# Nanobody variants against a Bacillaceae glyoxalase-family protein

The target is a glyoxalase/fosfomycin resistance/dioxygenase domain-containing protein from Bacillaceae.

Target sequence: MKQSLLRIGSTYLPVMDVKRATEWYVSNLNAELSYLDQDKAILNMAHQSIFLVKAQEKECANFYDREGKEHFSLTFEVDGLRELEMLREEFLSKNMKVGELENRGHTGRNFVFYDLDGNMFDVWSEISPEFKERYLVPDPISEESTE

Starting nanobody, numbered sequentially along the chain: QVQLVESGGGLVQPGGSLRLSCVASGFTFDDDQIIIMGWFRQAPGKEREGLSRILLAESGATSYSDSVKGRFTISRDNAKNTVYLQMNSLKPEDTAVYYCARKVYDADEGTKSDYWGQGTQVTVSS

Predicted starting complex, target first:
């Protein structure tokens, strides 16, 4: 019997206004709303359960590194550079706060974006092999993207 | 009482188009509600499949299943309390009963509610 943590099941993000933040995530990130009350919302997106939790002004999930620079706490993945570039352009077209496309000295490319409350997220052009094998198995017969 | 009434179904040849309408009645918005409307379908012997959804907020954000993306378009007319599904390039496998649904999330109630219409038949056959 194996006794270990299986995965990160939920991520929690502080927001000032739960309803407004929920509408932003549904609208801009295509999140699926599963629960709402006055203090929190539960969203499904990026294969994760994401909780938006009502918090005091200026609270966010960001931390500051040893140089005092604001830093994201988590990275979203997309499958390849083309998908990364297209997503960045989509976010810009929605007037979201979006950083530059970055080369960080290792495989792939990155950019950051921010939600309404200043929560900072990283996006990376590479995906883990386990996720690709489990969820992104190719279908050589079906090519819906060509339409 | 909340009612959703679908219309616009019928018989159409492959490659054809139809526009479905979902007229909603019996509800009003308030500040504590998030309302999402969607189109679903169910073919004989198959499970109900979600096709498209639209957020009834100012943004009007939409999404589509992979099976209909690029062929179907969801839209709304708030003045008529109506949501539409424009279906183009129809295929025999699109034959199904099509349903409109409303999902409401209410901060004061702390839950969501689902409401469904009665469905409209779409048949794609030569």
């Amino acid at each position: 019997m194996k006794q270990s943590l299986l995965r990160i099941g939920s991520t929690y993000l502080p927001v000032m206004d739960v309803k407004r933040a929920t509408e932003w995530y549904v609208s801009n990130l295509n999140a699926e709303l599963s629960y709402l009350d006055q203090d929190k919302a539960i969203l499904n997106m990026a294969h994760q359960s994401i909780f938006l939790v009502k918090a005091q002004e200026k609270e966010c999930a960001n931390f500051y590194d040893r140089e005092g620079k604001e830093h994201f706490s988590l990275t979203f993945e997309v499958d390849g550079l083309r998908e990364l570039e297209m997503l960045r352009e989509e976010f810009l077209s929605k007037n979201m706060k979006v950083g530059e496309l970055e080369n960080r000295g290792h495989t792939g490319r990155n950019f950051v974006f921010y939600d309404l409350d200043g929560n900072m997220f990283d996006v990376w052009s590479e995906i883990s092999p386990e996720f690709k094998e489990r969820y992104l198995v190719p279908d050589p017969i079906s090519e819906e993207s060509t339409e | 009482q909340v009612q959703l009434v679908e219309s616009g179904g019928g018989l159409v040849q492959p490659g054809g188009s139809l526009r479905l309408s979902c007229v909603a009645s019996g509800f009003t918005f308030d500040d504590d509600q998030i309302i999402i409307m969607g189109w679903f379908r169910q073919a004989p012997g198959k499970e109900r499949e979600g096709l498209s959804r639209i957020l009834l907020a100012e943004s009007g954000a939409t999404s589509y299943s992979d099976s209909v993306k690029g062929r179907f378009t969801i839209s709304r007319d708030n003045a008529k309390n109506t949501v539409y599904l424009q279906m183009n390039s129809l295929k025999p496998e699109d034959t199904a009963v099509y349903y409109c649904a409303r999902k409401v999330y209410d901060a004061d109630e702390g839950t969501k509610s689902d409401y469904w219409g009665q469905g409209t038949q779409v048949t794609v056959s030569s």

Every structure and effect described here is a computed prediction, not a measurement.

## CDR1 and its partner loops

The first mutant combines D31G and R53G, and is predicted to be very harmful relative to the starting nanobody, our initial reference. In the reference, D31 in CDR1 hydrogen-bonds through its backbone to target K19, while R53 in CDR2 bonds to target N30 and the backbone of target A31. The mutant has no reliable placement. Glycine removes the arginine's bonding groups and loosens the backbone, so either edit could be responsible.

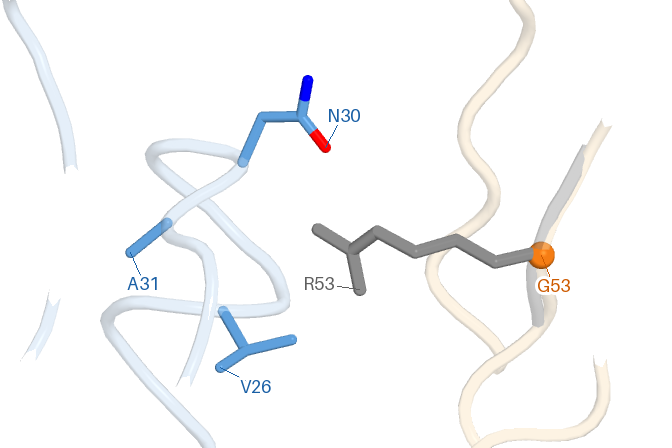
R53G overlaid on the reference pose, with the old side chain gray, the new residue orange and target V26, N30 and A31 blue. Throughout, dashed lines are the polar contacts of just the one model drawn; the text goes by what most predictions agree on, which may be fewer bonds.

Pairing I34L with Y105P is also predicted to be very harmful. Binder I34 nestles among target K19, T22, E23, L33 and L36, between a helix and a strand. Y105 in CDR3 lies along target L33, S34 and L36 and hydrogen-bonds to the L33 backbone. No clear binding mode survives, perhaps because leucine branches differently, or because proline removes the ring and constrains the loop.

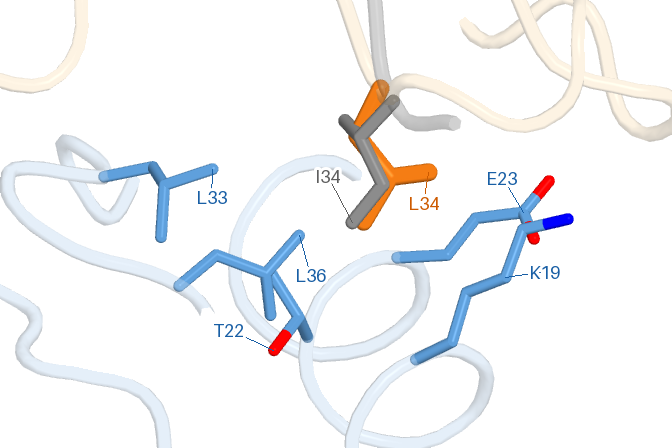
I34L among target K19, T22, E23, L33 and L36.

## CDR3 at the end of the target strand

On its own, A107Q is predicted to be severely harmful. The binder's alanine rests against target D37 and Q38, where the strand gives way to a loop. With glutamine, the nanobody's position becomes uncertain, leaving no contacts to explain why.

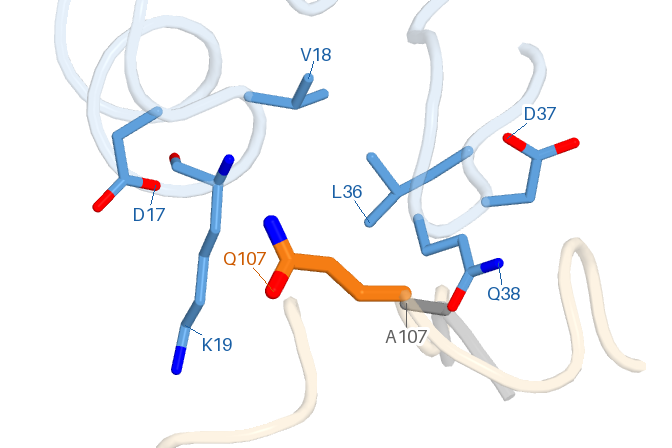
A107Q near target K19, L36, D37 and Q38.

A107S is predicted to be helpful, and this mutant becomes the reference. Serine sits against target L36 and D37, and its backbone gains a hydrogen bond to the backbone of target Q38. Since that bond does not use the hydroxyl, the benefit may come from how the loop settles.

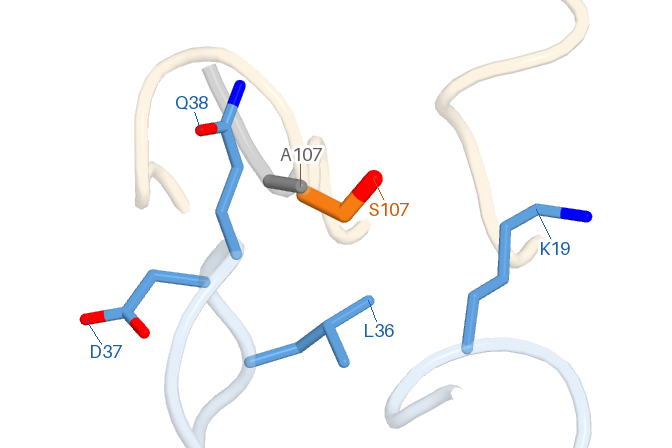
A107S beside target K19, L36, D37 and Q38.

## Across the helix and strand

Together, L55R, D106F and G110F are predicted to be very harmful. L55 in CDR2 makes a hydrophobic contact with V26 on the target helix. In CDR3, D106 grazes target L36, and G110 skims target Y35, L36 and D37. The mutant cannot be placed with confidence. A charge beside valine and bulky rings beside the strand are both plausible causes.

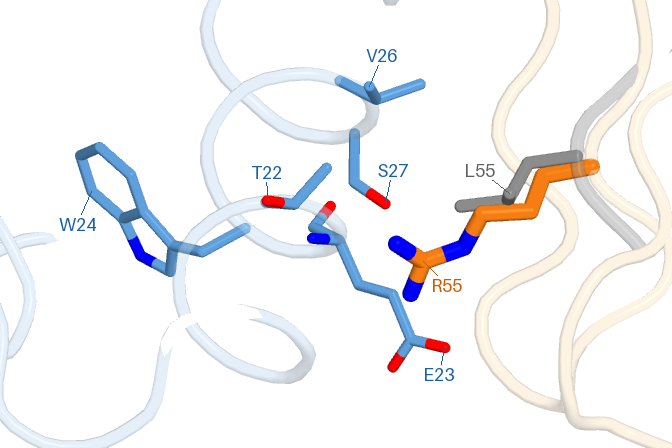
L55R overlaid on the reference pose, near target E23, V26 and S27.

The prediction for D31E with I34L is strongly harmful. Neither binder D31's bond to target K19 nor I34's packing between helix and strand can be traced in the uncertain complex that results. Both edits preserve chemical class, which suggests that length or branching matters at one or both positions.

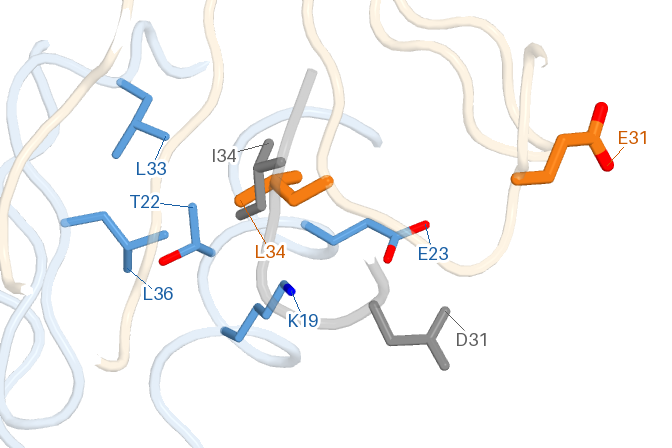
I34L and D31E with target K19, T22, E23, L33 and L36.

I34L and Y105P return, now alongside S107, and are again predicted to be very harmful. The original residues share target L33 and L36 as packing partners, and their replacements yield no dependable arrangement. Serine at binder position 107 evidently does not compensate.

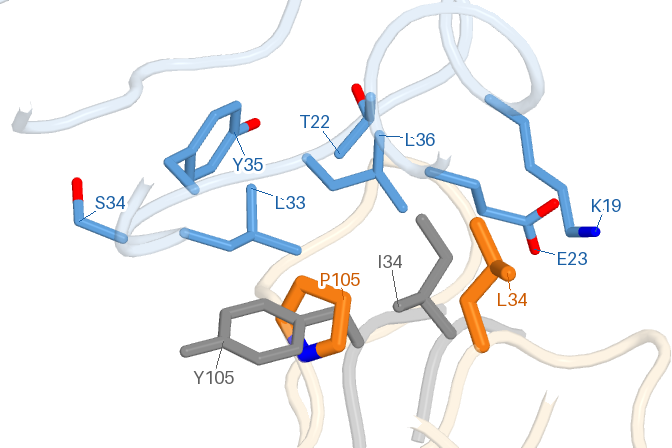
I34L and Y105P overlaid on the reference pose, with target K19, T22, E23 and L33 through L36.

A61Q, a single edit in CDR2, is predicted to be highly harmful. Alanine's methyl group sits against S27 on the target helix, whereas the glutamine mutant finds no convincing fit. A flexible polar chain may suit this spot poorly, but the contacts do not establish a cause.

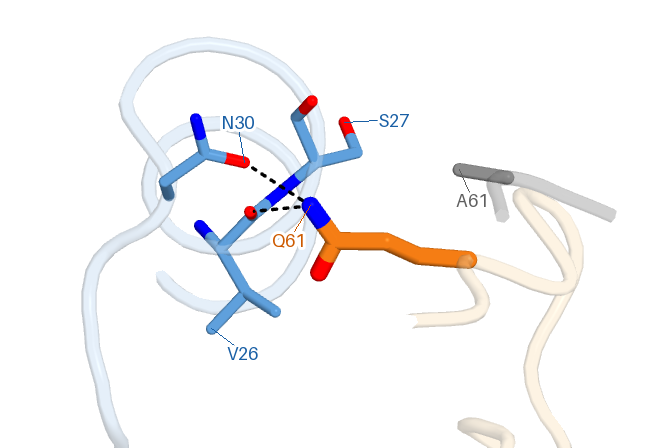
A61Q beside target V26, S27 and N30.

## The CDR3 face and the interface rim

The combination of A57G and Y105F is predicted to be helpful, and both edits enter the reference. Position 57 in CDR2 has no persistent target contact before or after. Binder F105 keeps the ring against target L33, S34 and L36 while giving up the hydrogen bond to the L33 backbone. Aromatic packing therefore seems more important than that bond, although the gain cannot be assigned to either edit alone.

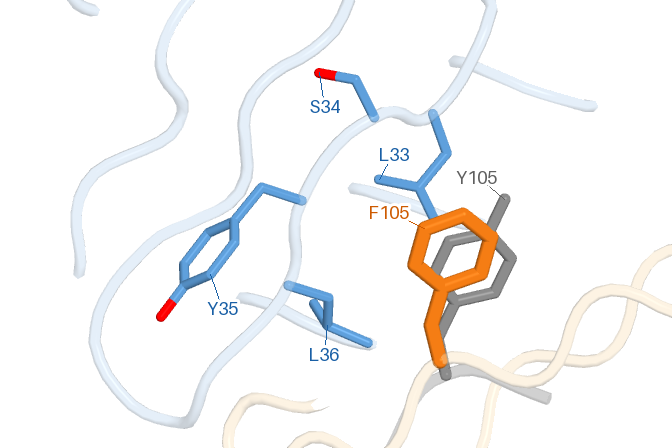
Y105F along target L33, S34, Y35 and L36.

Next come F29D, G57A and S107Q, which together are predicted to be helpful and form the new reference. Binder Q107 keeps serine's contacts, adds packing against target Q38 and hydrogen-bonds to the backbone of target D37. The restored A57 brushes target E23, and binder L55 picks up its contact with target V26 again. Position 29 in CDR1 has no lasting contact in either form.

Glutamine at 107 was predicted to be severely harmful earlier, yet this mutant differs from that one only by F29D and Y105F. Its long amide side chain apparently suits the site only when the rest of the nanobody accommodates it.

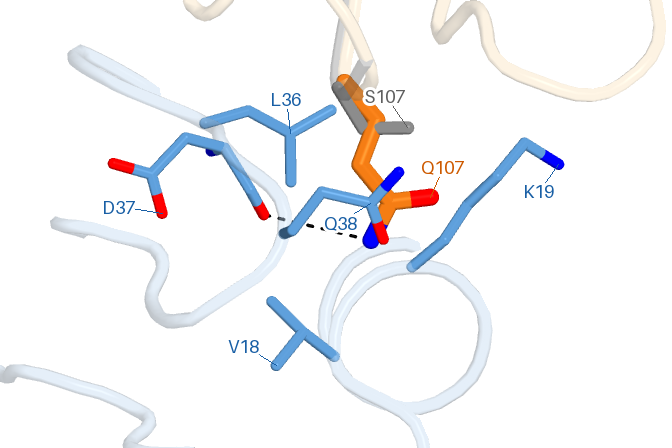
S107Q with target V18, K19, L36, D37 and Q38.

D32Y is predicted to be harmless, with essentially no change, so the reference stays. Both aspartate and tyrosine at this CDR1 position only graze target K19. That suggests a rim position where the negative charge contributes little, despite the nearby lysine.

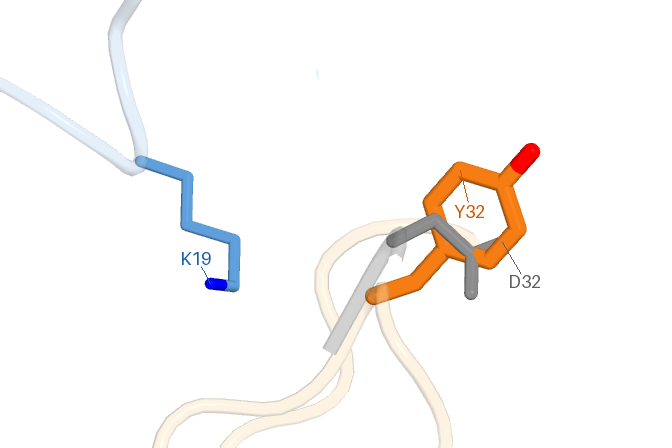
D32Y next to target K19.

A mutant carrying I36T, D106G and G110P is predicted to be very harmful. Binder position 36 loses its light touch on target L33, and position 110 no longer skims the strand, while G106 still grazes target L36. Elsewhere, binder L55 leaves target V26, and Q107 loses its backbone bond to target Q38. These indirect losses suggest that residues with little contact of their own help position others.

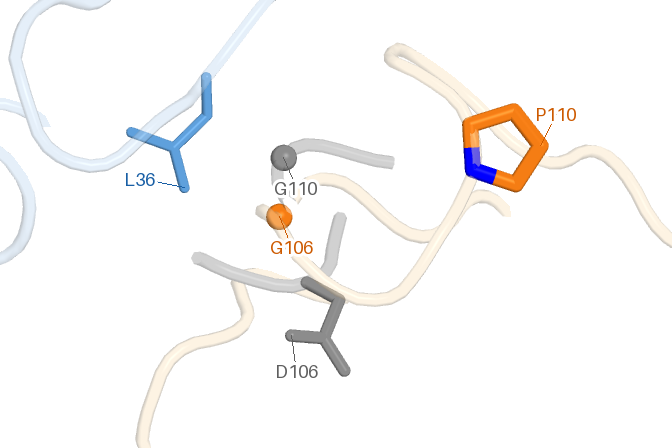
G110P and D106G near target L36, with the reference binder overlaid on the mutant pose.

## Packing sites across the CDRs

For A61Y, the predicted effect is harmless but neutral, and the edit is not carried forward. Where alanine meets only target S27, tyrosine spreads over target V26, S27 and N30 and hydrogen-bonds to N30. Meanwhile, binder L55 loses target V26, and framework S63 loses its bond to target N30. The gains and losses appear to cancel. Because tyrosine is tolerated here, size alone is unlikely to explain the A61Q result.

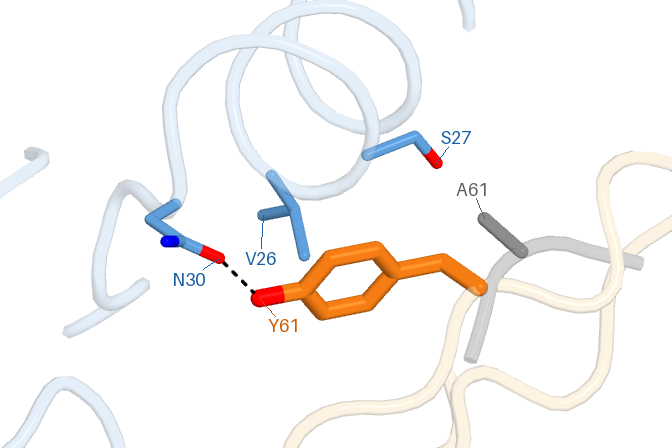
A61Y beside target V26, S27 and N30.

F105I with Q107T is predicted to be severely harmful. In the reference, F105 covers target L33 through L36, and Q107 continues along target L36 through Q38. Their replacements give no trustworthy complex. Both branch close to the backbone, and may lack the flat surface or the reach this stretch favors.

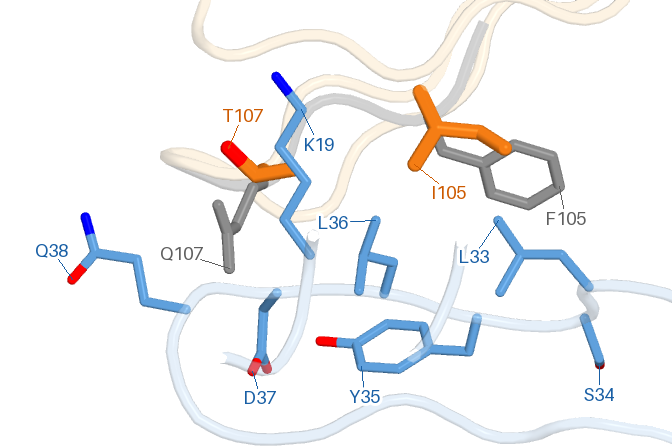
Q107T and F105I with target K19 and L33 through Q38.

Combining L55G, Q107G and G110A is predicted to be strongly harmful. Binder position 55 loses its packing against target E23 and V26. G107 retains only the backbone bond to target Q38, while A110 skims the strand much as glycine does. Binder R53 gains a bond to the backbone of target N30, but this apparently cannot make up for the missing side chains.

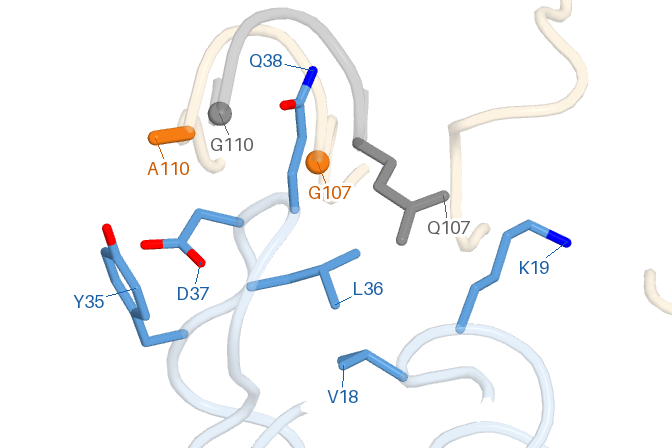
Q107G and G110A near target Y35, L36, D37 and Q38.

The set I34T, A61E and K112A is predicted to be very harmful. Binder T34 keeps only target L33, losing K19, T22, E23 and L36. E61 still rests on target S27, and position 112 in CDR3 loses a faint contact with target S34. The smaller, more polar residue at 34 is the likeliest cause, though it is not tested alone.

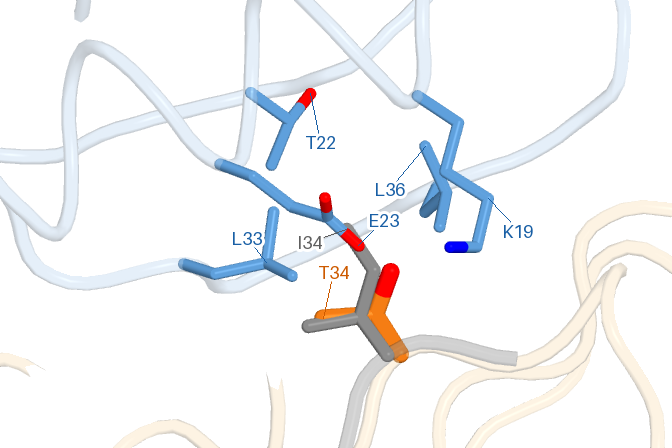
I34T among target K19, T22, E23, L33 and L36.

## The whole interface

The best design in the series carries F29D, Y105F and A107Q, a combination predicted to be very helpful relative to the start, with a confidently modelled interface.

Its sequence: QVQLVESGGGLVQPGGSLRLSCVASGFTDDDDQIIIMGWFRQAPGKEREGLSRILLAESGATSYSDSVKGRFTISRDNAKNTVYLQMNSLKPEDTAVYYCARKVFDQDEGTKSDYWGQGTQVTVSS

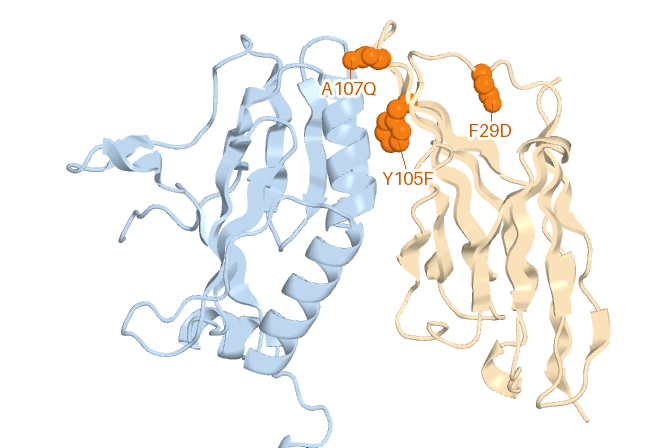
The whole final complex, with the target pale blue, the binder pale orange and the side chains from F29D, Y105F and A107Q as orange spheres.

The predictions favor a binder that spans the target's helix and neighboring strand. Isoleucine at binder position 34 bridges the two, with the backbone of D31 holding target K19. Along the strand, they favor an aromatic ring at binder position 105, followed by Q107 and D108 bonding around target D37 and Q38. Glutamine at 107 is favored only in the design that also has D29 and F105, while serine helps without them.

On the helix side, the favored binder places hydrophobic L55 against target E23 and V26, and alanine or tyrosine at 61 against target S27. Polar side chains complete this edge, with binder S59 bonding to target S27, and R53 and S63 to target N30.

The predictions argue against glutamine at binder position 61. They also disfavor combinations that replace I34, remove the ring at 105, strip the side chains from R53, L55 or Q107, or alter D106 and G110, although the individual costs of those edits remain unresolved.